# Fitting an antibody to a conserved domain protein from [Ruminococcus] torques

How can a binder cover nonpolar side chains without stranding the charged and polar groups beside them? This site on a conserved domain protein from [Ruminococcus] torques posed that problem, with hydrophobic strand residues, an acidic loop and several arginines.

Target sequence: MYTDTKTVGRKFELKAIMDNTSAYVDIEVNGELVRVKGKLAEGETFVLDTAKLTAKVVDSDTGETIRNGLSQLDELVFPELNPGGNEVLVSVSSAVFTELTIRGRSR

Starting antibody Fv: VH: QVQLQQSGGGLVQPGGSMKIFCAASGFDFSKRAMDWVRQSPEKGLEWVAEIKNIYQDYETYYAESVKGRFTITRDDSKSRMSLQMNSLRAEDTGIYYCSGKIKGISYWGQGTTVTVSS VL: DIQLTQTPLSLPVSLGDQASISCRSSQSDVIVIFPTDLHWYLQKPGQSPKLLIYKVSKLLSGVPDRFSGSGSGTDFTLKISSVEAEDLGVYFCSQDLENPTFGGGTKLEIK

Modelled complex:
Amino acid sequence: MYTDTKTVGRKFELKAIMDNTSAYVDIEVNGELVRVKGKLAEGETFVLDTAKLTAKVVDSDTGETIRNGLSQLDELVFPELNPGGNEVLVSVSSAVFTELTIRGRSR
Amino acid sequence: QVQLQQSGGGLVQPGGSMKIFCAASGFDFSKRAMDWVRQSPEKGLEWVAEIKNIYQDYETYYAESVKGRFTITRDDSKSRMSLQMNSLRAEDTGIYYCSGKIKGISYWGQGTTVTVSS
Amino acid sequence: DIQLTQTPLSLPVSLGDQASISCRSSQSDVIVIFPTDLHWYLQKPGQSPKLLIYKVSKLLSGVPDRFSGSGSGTDFTLKISSVEAEDLGVYFCSQDLENPTFGGGTKLEIK
């Protein structure tokens, strides 16, 4: 298996409008569930970095960290992607999903 | 009004060096990642390098074709980005554009021609 | 790196024709979820590329609504419903999901 950062580490970048504490977005990666809960505003991006094992809410435009995002995860789950095909499903409750981007490289 | 004004460029022999510049105005330069993209008839548009902003620790990234030869830097106090190009080769010939993304929209400078020829 | 292949390389038209330009991306080890960071630029002679469409289908402010973008996965299309003289030039697709790459260009020109 190729073991450099482009084959193992990933950033999951979620944009959604979650305007109450009961809101959540579920991201299911090959059957493994990541639930992002609570509040997320327009202009904010929730970033789950599986290489650095971090979760942050950042300004979508500048990348400035607004807050630590770990408390917005139901469980500390950092999904791994397989080489080749992966199944990714998104579902929401009391939230407006905008986009999910999975990146193998910071930019 | 966003403006990216480029300067530098010209003719240089293979193996030579050159530095080109991009001066920004009309936005908060310090909060933006900045890129160089070059264009040639042979290869079309080709990304060259990126320098991140202060929130991403000014990290730099290079295309494999220029890694080790080119250095991207910035001076936020002058709202200026630079590209130092060393060990230049004929295939580095092209028009070099600086670029920045502001609220999801890419803005480009006017272009600077670099010609590497004997 | 993700390679982008544009077709056709040259698209001769008469004014008023519909035009359609295709961009196909290579597979990479990066997983892409909607919306995709795929963009379209127009470059006129002596000018830098100008953004027209970002994230597949979003028109930049001031771009006429005769332009549209669509696609998903690896196949993307730019369409012009009725070509005007100001639309002539070279069109490029680009992606920035990883290191940015660009298509080879499609020249829209008069027959």

HC and LC mark the antibody's heavy and light chains, and numbering is sequential along each chain. All structures and effects on binding were computed, not measured, and reflect a model's assessment of the interface. A script made each design by editing the best one so far, called the reference.

## 1. HC Ile102 to Glu, LC Leu97 to Val

HC Ile102 grazed target Asp61, and the LC Leu97 backbone hydrogen-bonded to target Arg103. Together, the edits were predicted to destabilize the complex. Glu102 put a negative charge near Asp61, and the backbone bonds from LC 97 to Arg103 and from HC Lys103 to Asp61 disappeared. Repulsion and lost bonding may both have contributed.

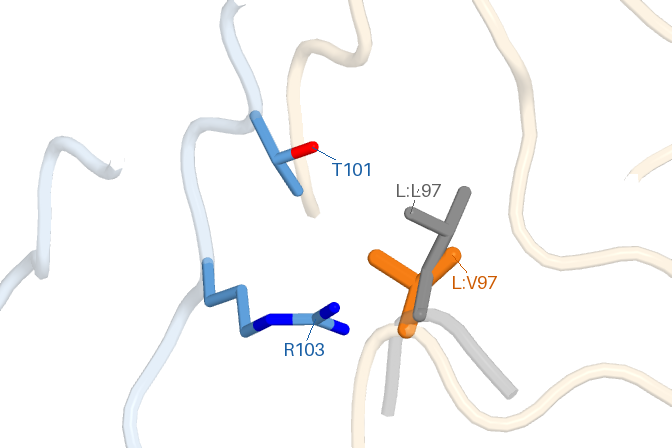
LC Leu97 to Val beside target Thr101 and Arg103, with the old side chain gray, the new one orange and target residues blue. Dashes in these pictures mark polar contacts in a single prediction; the discussion ignores those that don't recur across predictions.

## 2. LC Asp96 to Leu

LC Asp96 bonded to target Arg103 through its backbone. Predicted stability was essentially unchanged, and the starting design remained the reference. Leu96 made no lasting contact, suggesting that the bond was dispensable.

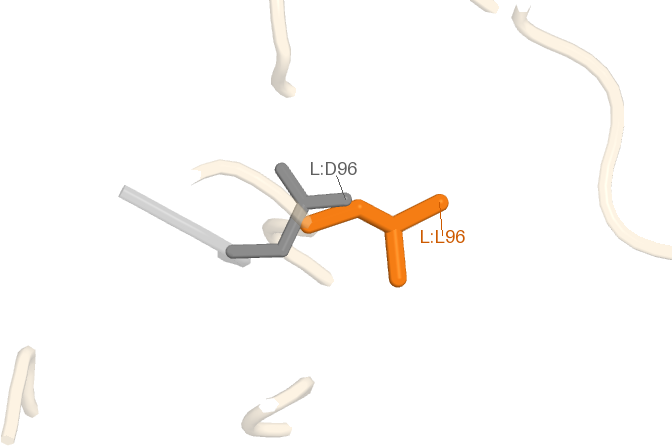
LC Asp96 to Leu, with the old binder laid onto the new pose.

## 3. LC Phe34 to His

LC Phe34 only brushed target Phe97, Glu99 and Leu100. The edit brought a predicted gain and was carried forward. His34 lay just as loosely against target Phe97, Thr98 and Glu99, so the contacts offered little explanation. A smaller, more polar ring may have suited this lightly packed spot.

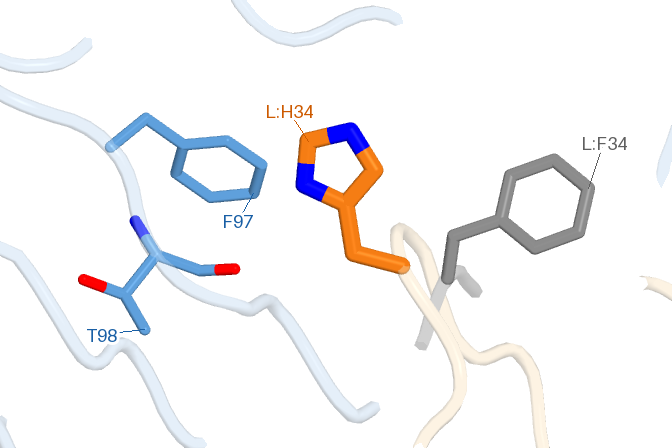
LC Phe34 to His beside target Phe97 and Thr98.

## 4. HC Tyr55 to His, LC Asn99 to Trp

HC Tyr55 covered target Thr62, Gly63 and Glu64 and hydrogen-bonded to Glu64, while LC Asn99 bonded to target Arg105. The result was a predicted loss. His55 kept only its packing against Glu64, Trp99 rested on target Arg107, and the salt bridge from HC Glu50 to Arg105 vanished. Either edit could have been responsible.

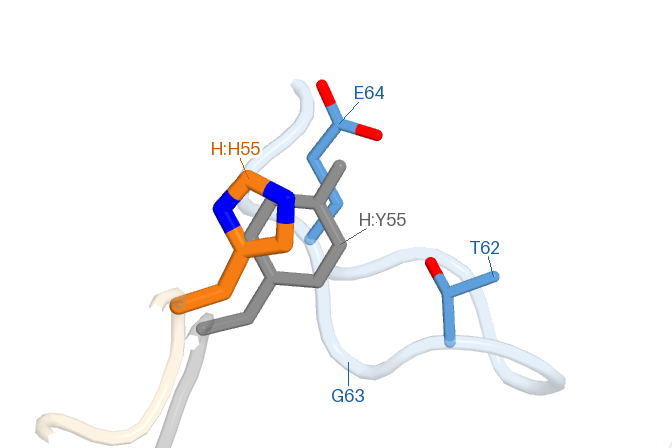
HC Tyr55 to His beside target Thr62, Gly63 and Glu64.

## 5. HC Arg32 to Tyr

HC Arg32 formed a salt bridge with target Asp61. The edit was predicted to be neutral and was not kept. Tyr32 hydrogen-bonded to Asp61 and lay against it and target Thr62, apparently an even trade for the charge pair.

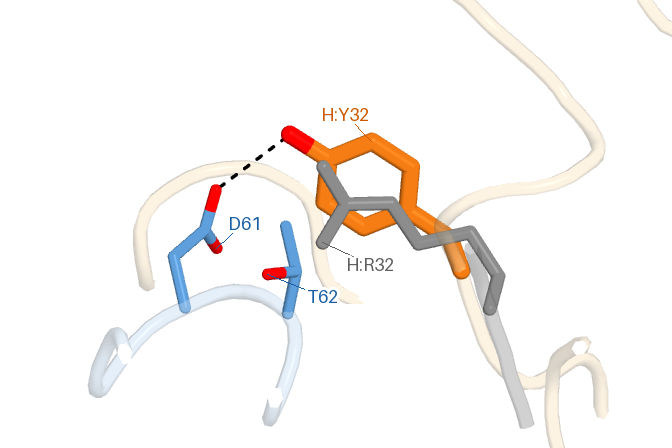
HC Arg32 to Tyr beside target Asp61 and Thr62.

## 6. HC Arg32 to Tyr, LC His34 to Asn

HC Arg32 paired with target Asp61, and LC His34 skimmed target Phe97 through Glu99. This combination was predicted to stabilize the complex and became the reference. Tyr32 repeated its contacts from design 5. Asn34 packed against Phe97 and hydrogen-bonded to the target Thr98 backbone, while the LC Thr36 backbone gained a bond to Glu99. Since Tyr32 alone had been neutral, the gain probably came from the small amide reaching the strand backbone, though the edits may have cooperated.

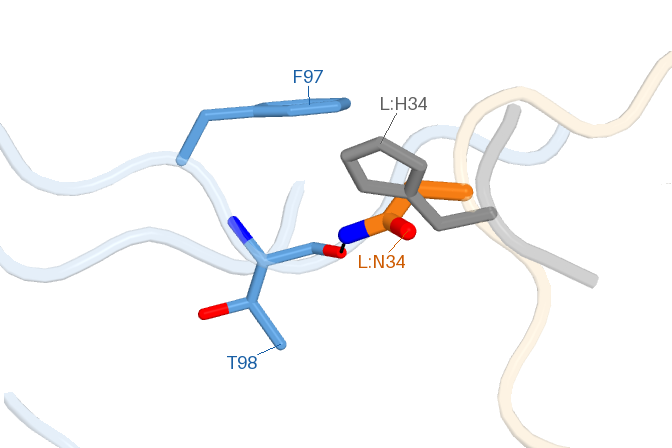
LC His34 to Asn beside target Phe97 and Thr98.

## 7. HC Asn53 to Gln, LC Leu97 to Ser

HC Asn53 bonded to the backbone of target Thr62, and the LC Leu97 backbone to target Arg103. A large predicted loss followed. Both bonds survived, so the edited residues' contacts did not explain it. HC Tyr55 lost its packing against Thr62, and LC Ile31 against target Val88, perhaps reflecting a subtly disturbed fit.

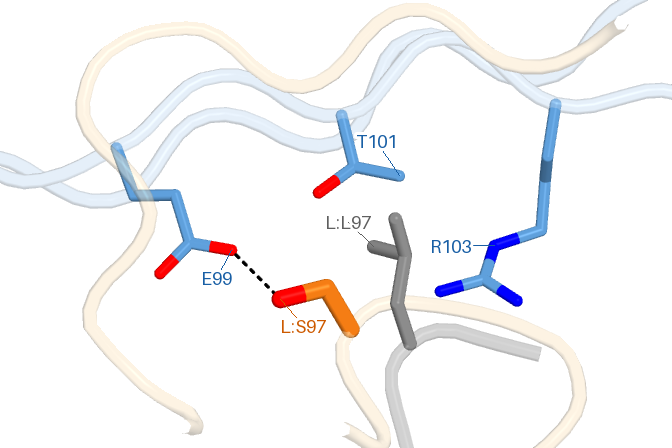
LC Leu97 to Ser beside target Glu99, Thr101 and Arg103.

## 8. LC Leu97 to Gln

LC Leu97 held target Arg103 by a backbone hydrogen bond. The prediction hardly moved, and leucine stayed. Gln97 preserved that bond and added others to target Glu99 and Thr101. These may only have repaid the cost of taking an amide out of water.

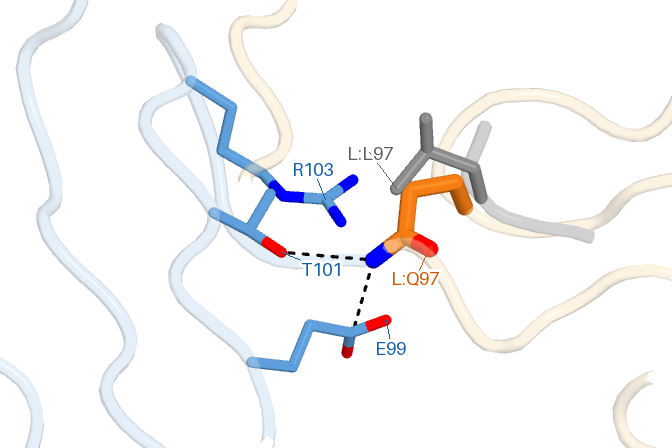
LC Leu97 to Gln beside target Glu99, Thr101 and Arg103.

## 9. HC Gly104 to Asp, LC Asp37 to Ser

HC Gly104 lightly touched target Asp61, and LC Asp37 sat near the like-charged target Glu99. The pair gave a predicted gain, and both edits entered the reference. Asp104 and Ser37 only grazed those same partners, while LC Thr36 now packed against Glu99. Relief of repulsion at LC 37 was a plausible cause, but neither edit was tested alone.

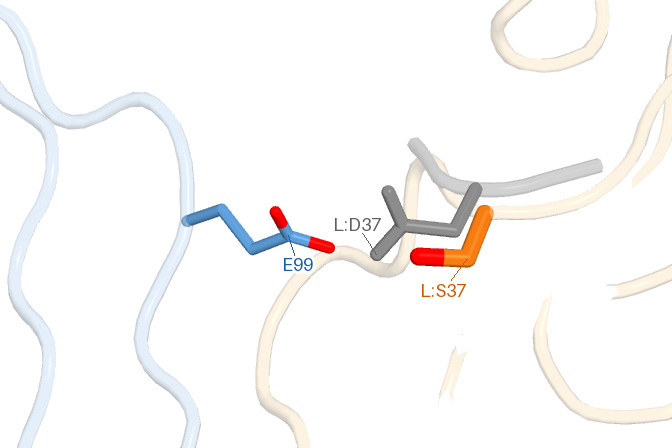
LC Asp37 to Ser beside target Glu99.

## 10. HC Asp104 to Pro, LC Asp29 to Gln

HC Asp104 had marginal contact with target Asp61, as did LC Asp29 with target Tyr2, Thr3 and Ile102. The edits were predicted to destabilize the complex severely. The antibody could not be placed reliably, leaving no new contacts to interpret. Proline may have distorted its loop, or Asp29 may have helped shape the first LC binding loop, CDR-L1.

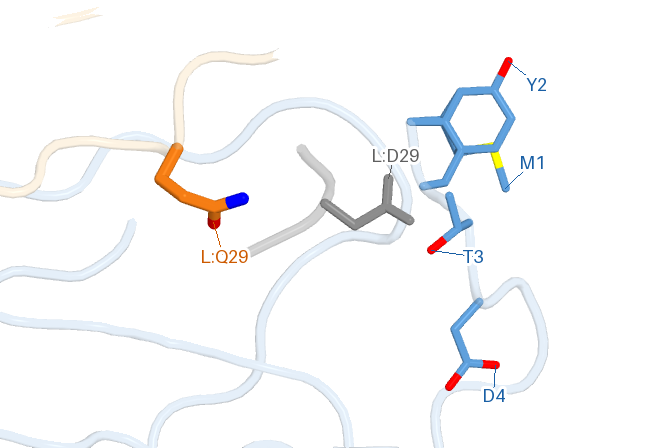
LC Asp29 to Gln near target Met1, Tyr2, Thr3 and Asp4, with the variant laid onto the earlier design's pose.

## 11. HC Tyr55 to Lys, LC Asp29 to Gln

HC Tyr55 spanned target Thr62 through Glu64, while LC Asp29 skirted target Tyr2, Thr3 and Ile102. The predicted loss was large. In a shifted pose, Lys55 merely packed against Glu64, with no salt bridge, and Gln29 had no stable partner. The backbone bond between LC Ile31 and Ile102 also broke. Weaker contact with both the acidic loop and the strand probably contributed.

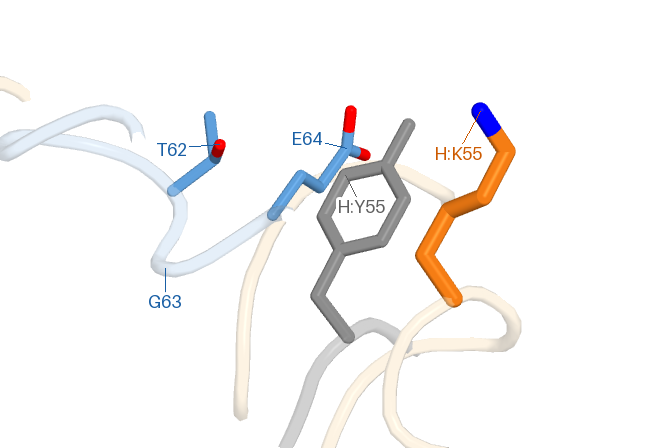
HC Tyr55 to Lys beside target Thr62, Gly63 and Glu64.

## 12. HC Tyr55 to Phe, LC Asn34 to Lys

HC Tyr55 hydrogen-bonded to target Glu64, and LC Asn34 to the target Thr98 backbone. This design was predicted to destabilize the complex. Phe55 retained the ring packing but, lacking a hydroxyl, lost the bond. Lys34 lay against target Phe97 and Thr98 and bonded to the Phe97 backbone instead, while LC Thr36 lost its backbone bond to target Glu99. Either disruption of hydrogen bonding could explain the result.

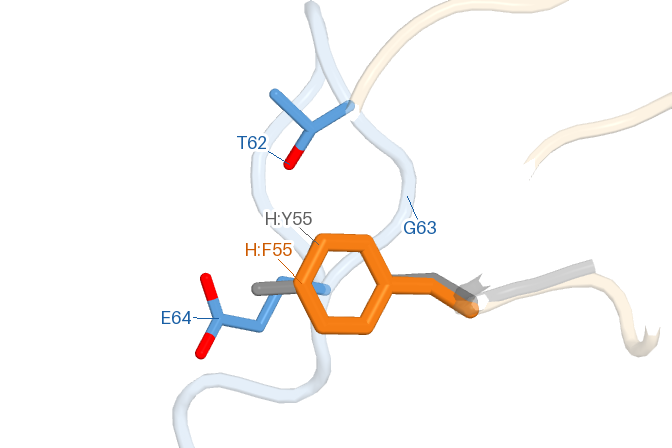
HC Tyr55 to Phe beside target Thr62, Gly63 and Glu64.

## 13. LC Asp29 to Leu, LC Ile31 to Met

LC Asp29 faintly touched target Tyr2, Thr3 and Ile102. LC Ile31 packed against target Val88 and Ile102 and bonded to the latter, backbone to backbone. Replacing both produced a large predicted loss. The pose shifted, neither new residue held a contact, and LC Val30, Val32 and Ile33 all lost packing. Isoleucine favors extended backbones and may have supported strand pairing, but every design replacing Asp29 had also fared badly, so the cause remained ambiguous.

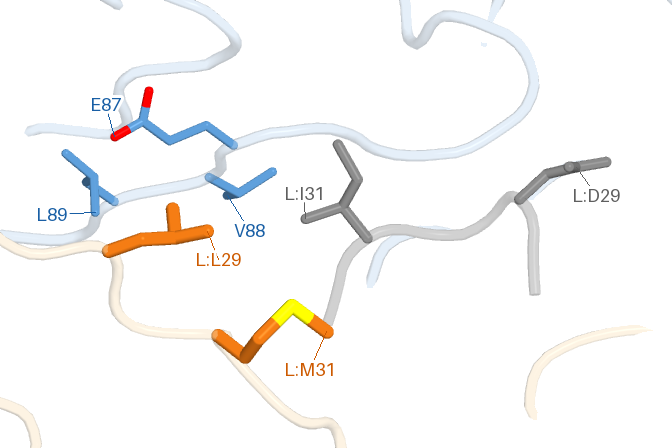
LC Ile31 to Met and Asp29 to Leu near target Glu87, Val88 and Leu89, with the old binder laid onto the new pose.

## 14. HC Tyr32 to Ser, HC Asp104 to Glu

HC Tyr32 lay against target Asp61 and Thr62 and bonded to Asp61, which HC Asp104 just reached. Neither gain nor loss was predicted, and the reference stood. Ser32 lost contact, while the Glu104 backbone bonded to Asp61. The changes may have offset each other, or both may have mattered little.

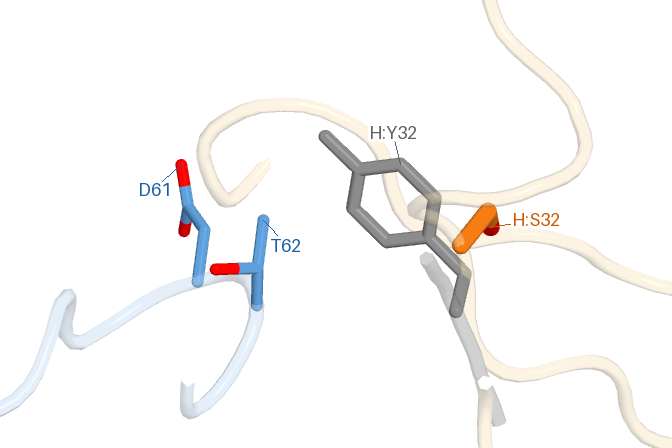
HC Tyr32 to Ser beside target Asp61 and Thr62.

## 15. HC Tyr55 to Thr, HC Lys101 to Ile

HC Tyr55 rested across target Thr62 through Glu64, and HC Lys101 brushed target Asp61. The edits were predicted to destabilize the complex greatly. Thr55 touched only Glu64, without a hydrogen bond, and Ile101 made no persistent contact. Losing the broad ring, or a positive charge near the acidic loop, may have been costly.

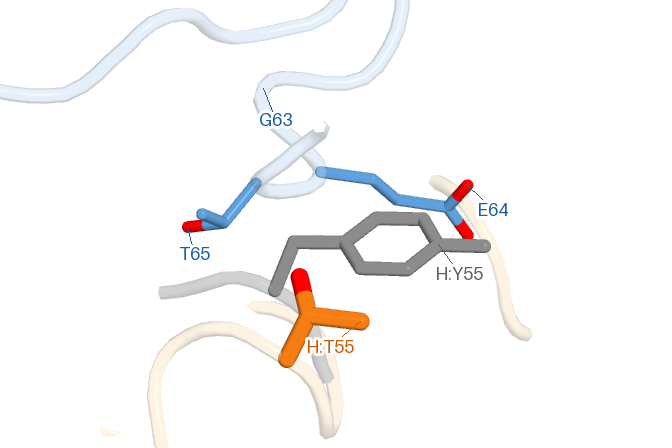
HC Tyr55 to Thr near target Gly63, Glu64 and Thr65, with the old binder laid onto the new pose.

## What the target wanted

Design 9 was the best overall, with a large predicted gain over the start. It carried HC Arg32 to Tyr, HC Gly104 to Asp, LC Phe34 to Asn (by way of His) and LC Asp37 to Ser.

Final sequence: VH: QVQLQQSGGGLVQPGGSMKIFCAASGFDFSKYAMDWVRQSPEKGLEWVAEIKNIYQDYETYYAESVKGRFTITRDDSKSRMSLQMNSLRAEDTGIYYCSGKIKDISYWGQGTTVTVSS VL: DIQLTQTPLSLPVSLGDQASISCRSSQSDVIVINPTSLHWYLQKPGQSPKLLIYKVSKLLSGVPDRFSGSGSGTDFTLKISSVEAEDLGVYFCSQDLENPTFGGGTKLEIK

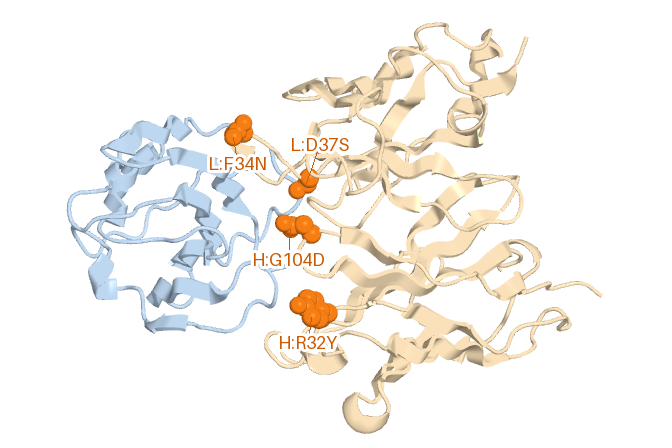
The final complex, with the target pale blue, the binder pale orange and side chains that differ from the start as orange spheres.

Along the target's strands, the predictions favored a CDR-L1 combining hydrophobic packing with backbone pairing. LC Ile31 and Ile33 bonded to the backbones of target Ile102 and Leu100 and together covered target Val88, Val90 and Phe97. The best-supported gain was at LC 34, where a compact polar residue was preferred and Asn reached the target Thr98 backbone. A small neutral residue at LC 37, near target Glu99, was also favored, though only within a paired edit.

At the target's acidic loop, the predictions favored keeping HC Asn53 against Thr62 and HC Tyr55, with ring and hydroxyl, against Glu64. HC 32 appeared tolerant, and extra hydrogen bonds from LC 97 brought no predicted benefit.

The predictions argued against replacing HC Tyr55, LC Asp29 or LC Ile31, and against Glu at HC 102, Pro at HC 104, or Val or Ser at LC 97. Each of these cautions came from paired edits, so none isolated a single residue.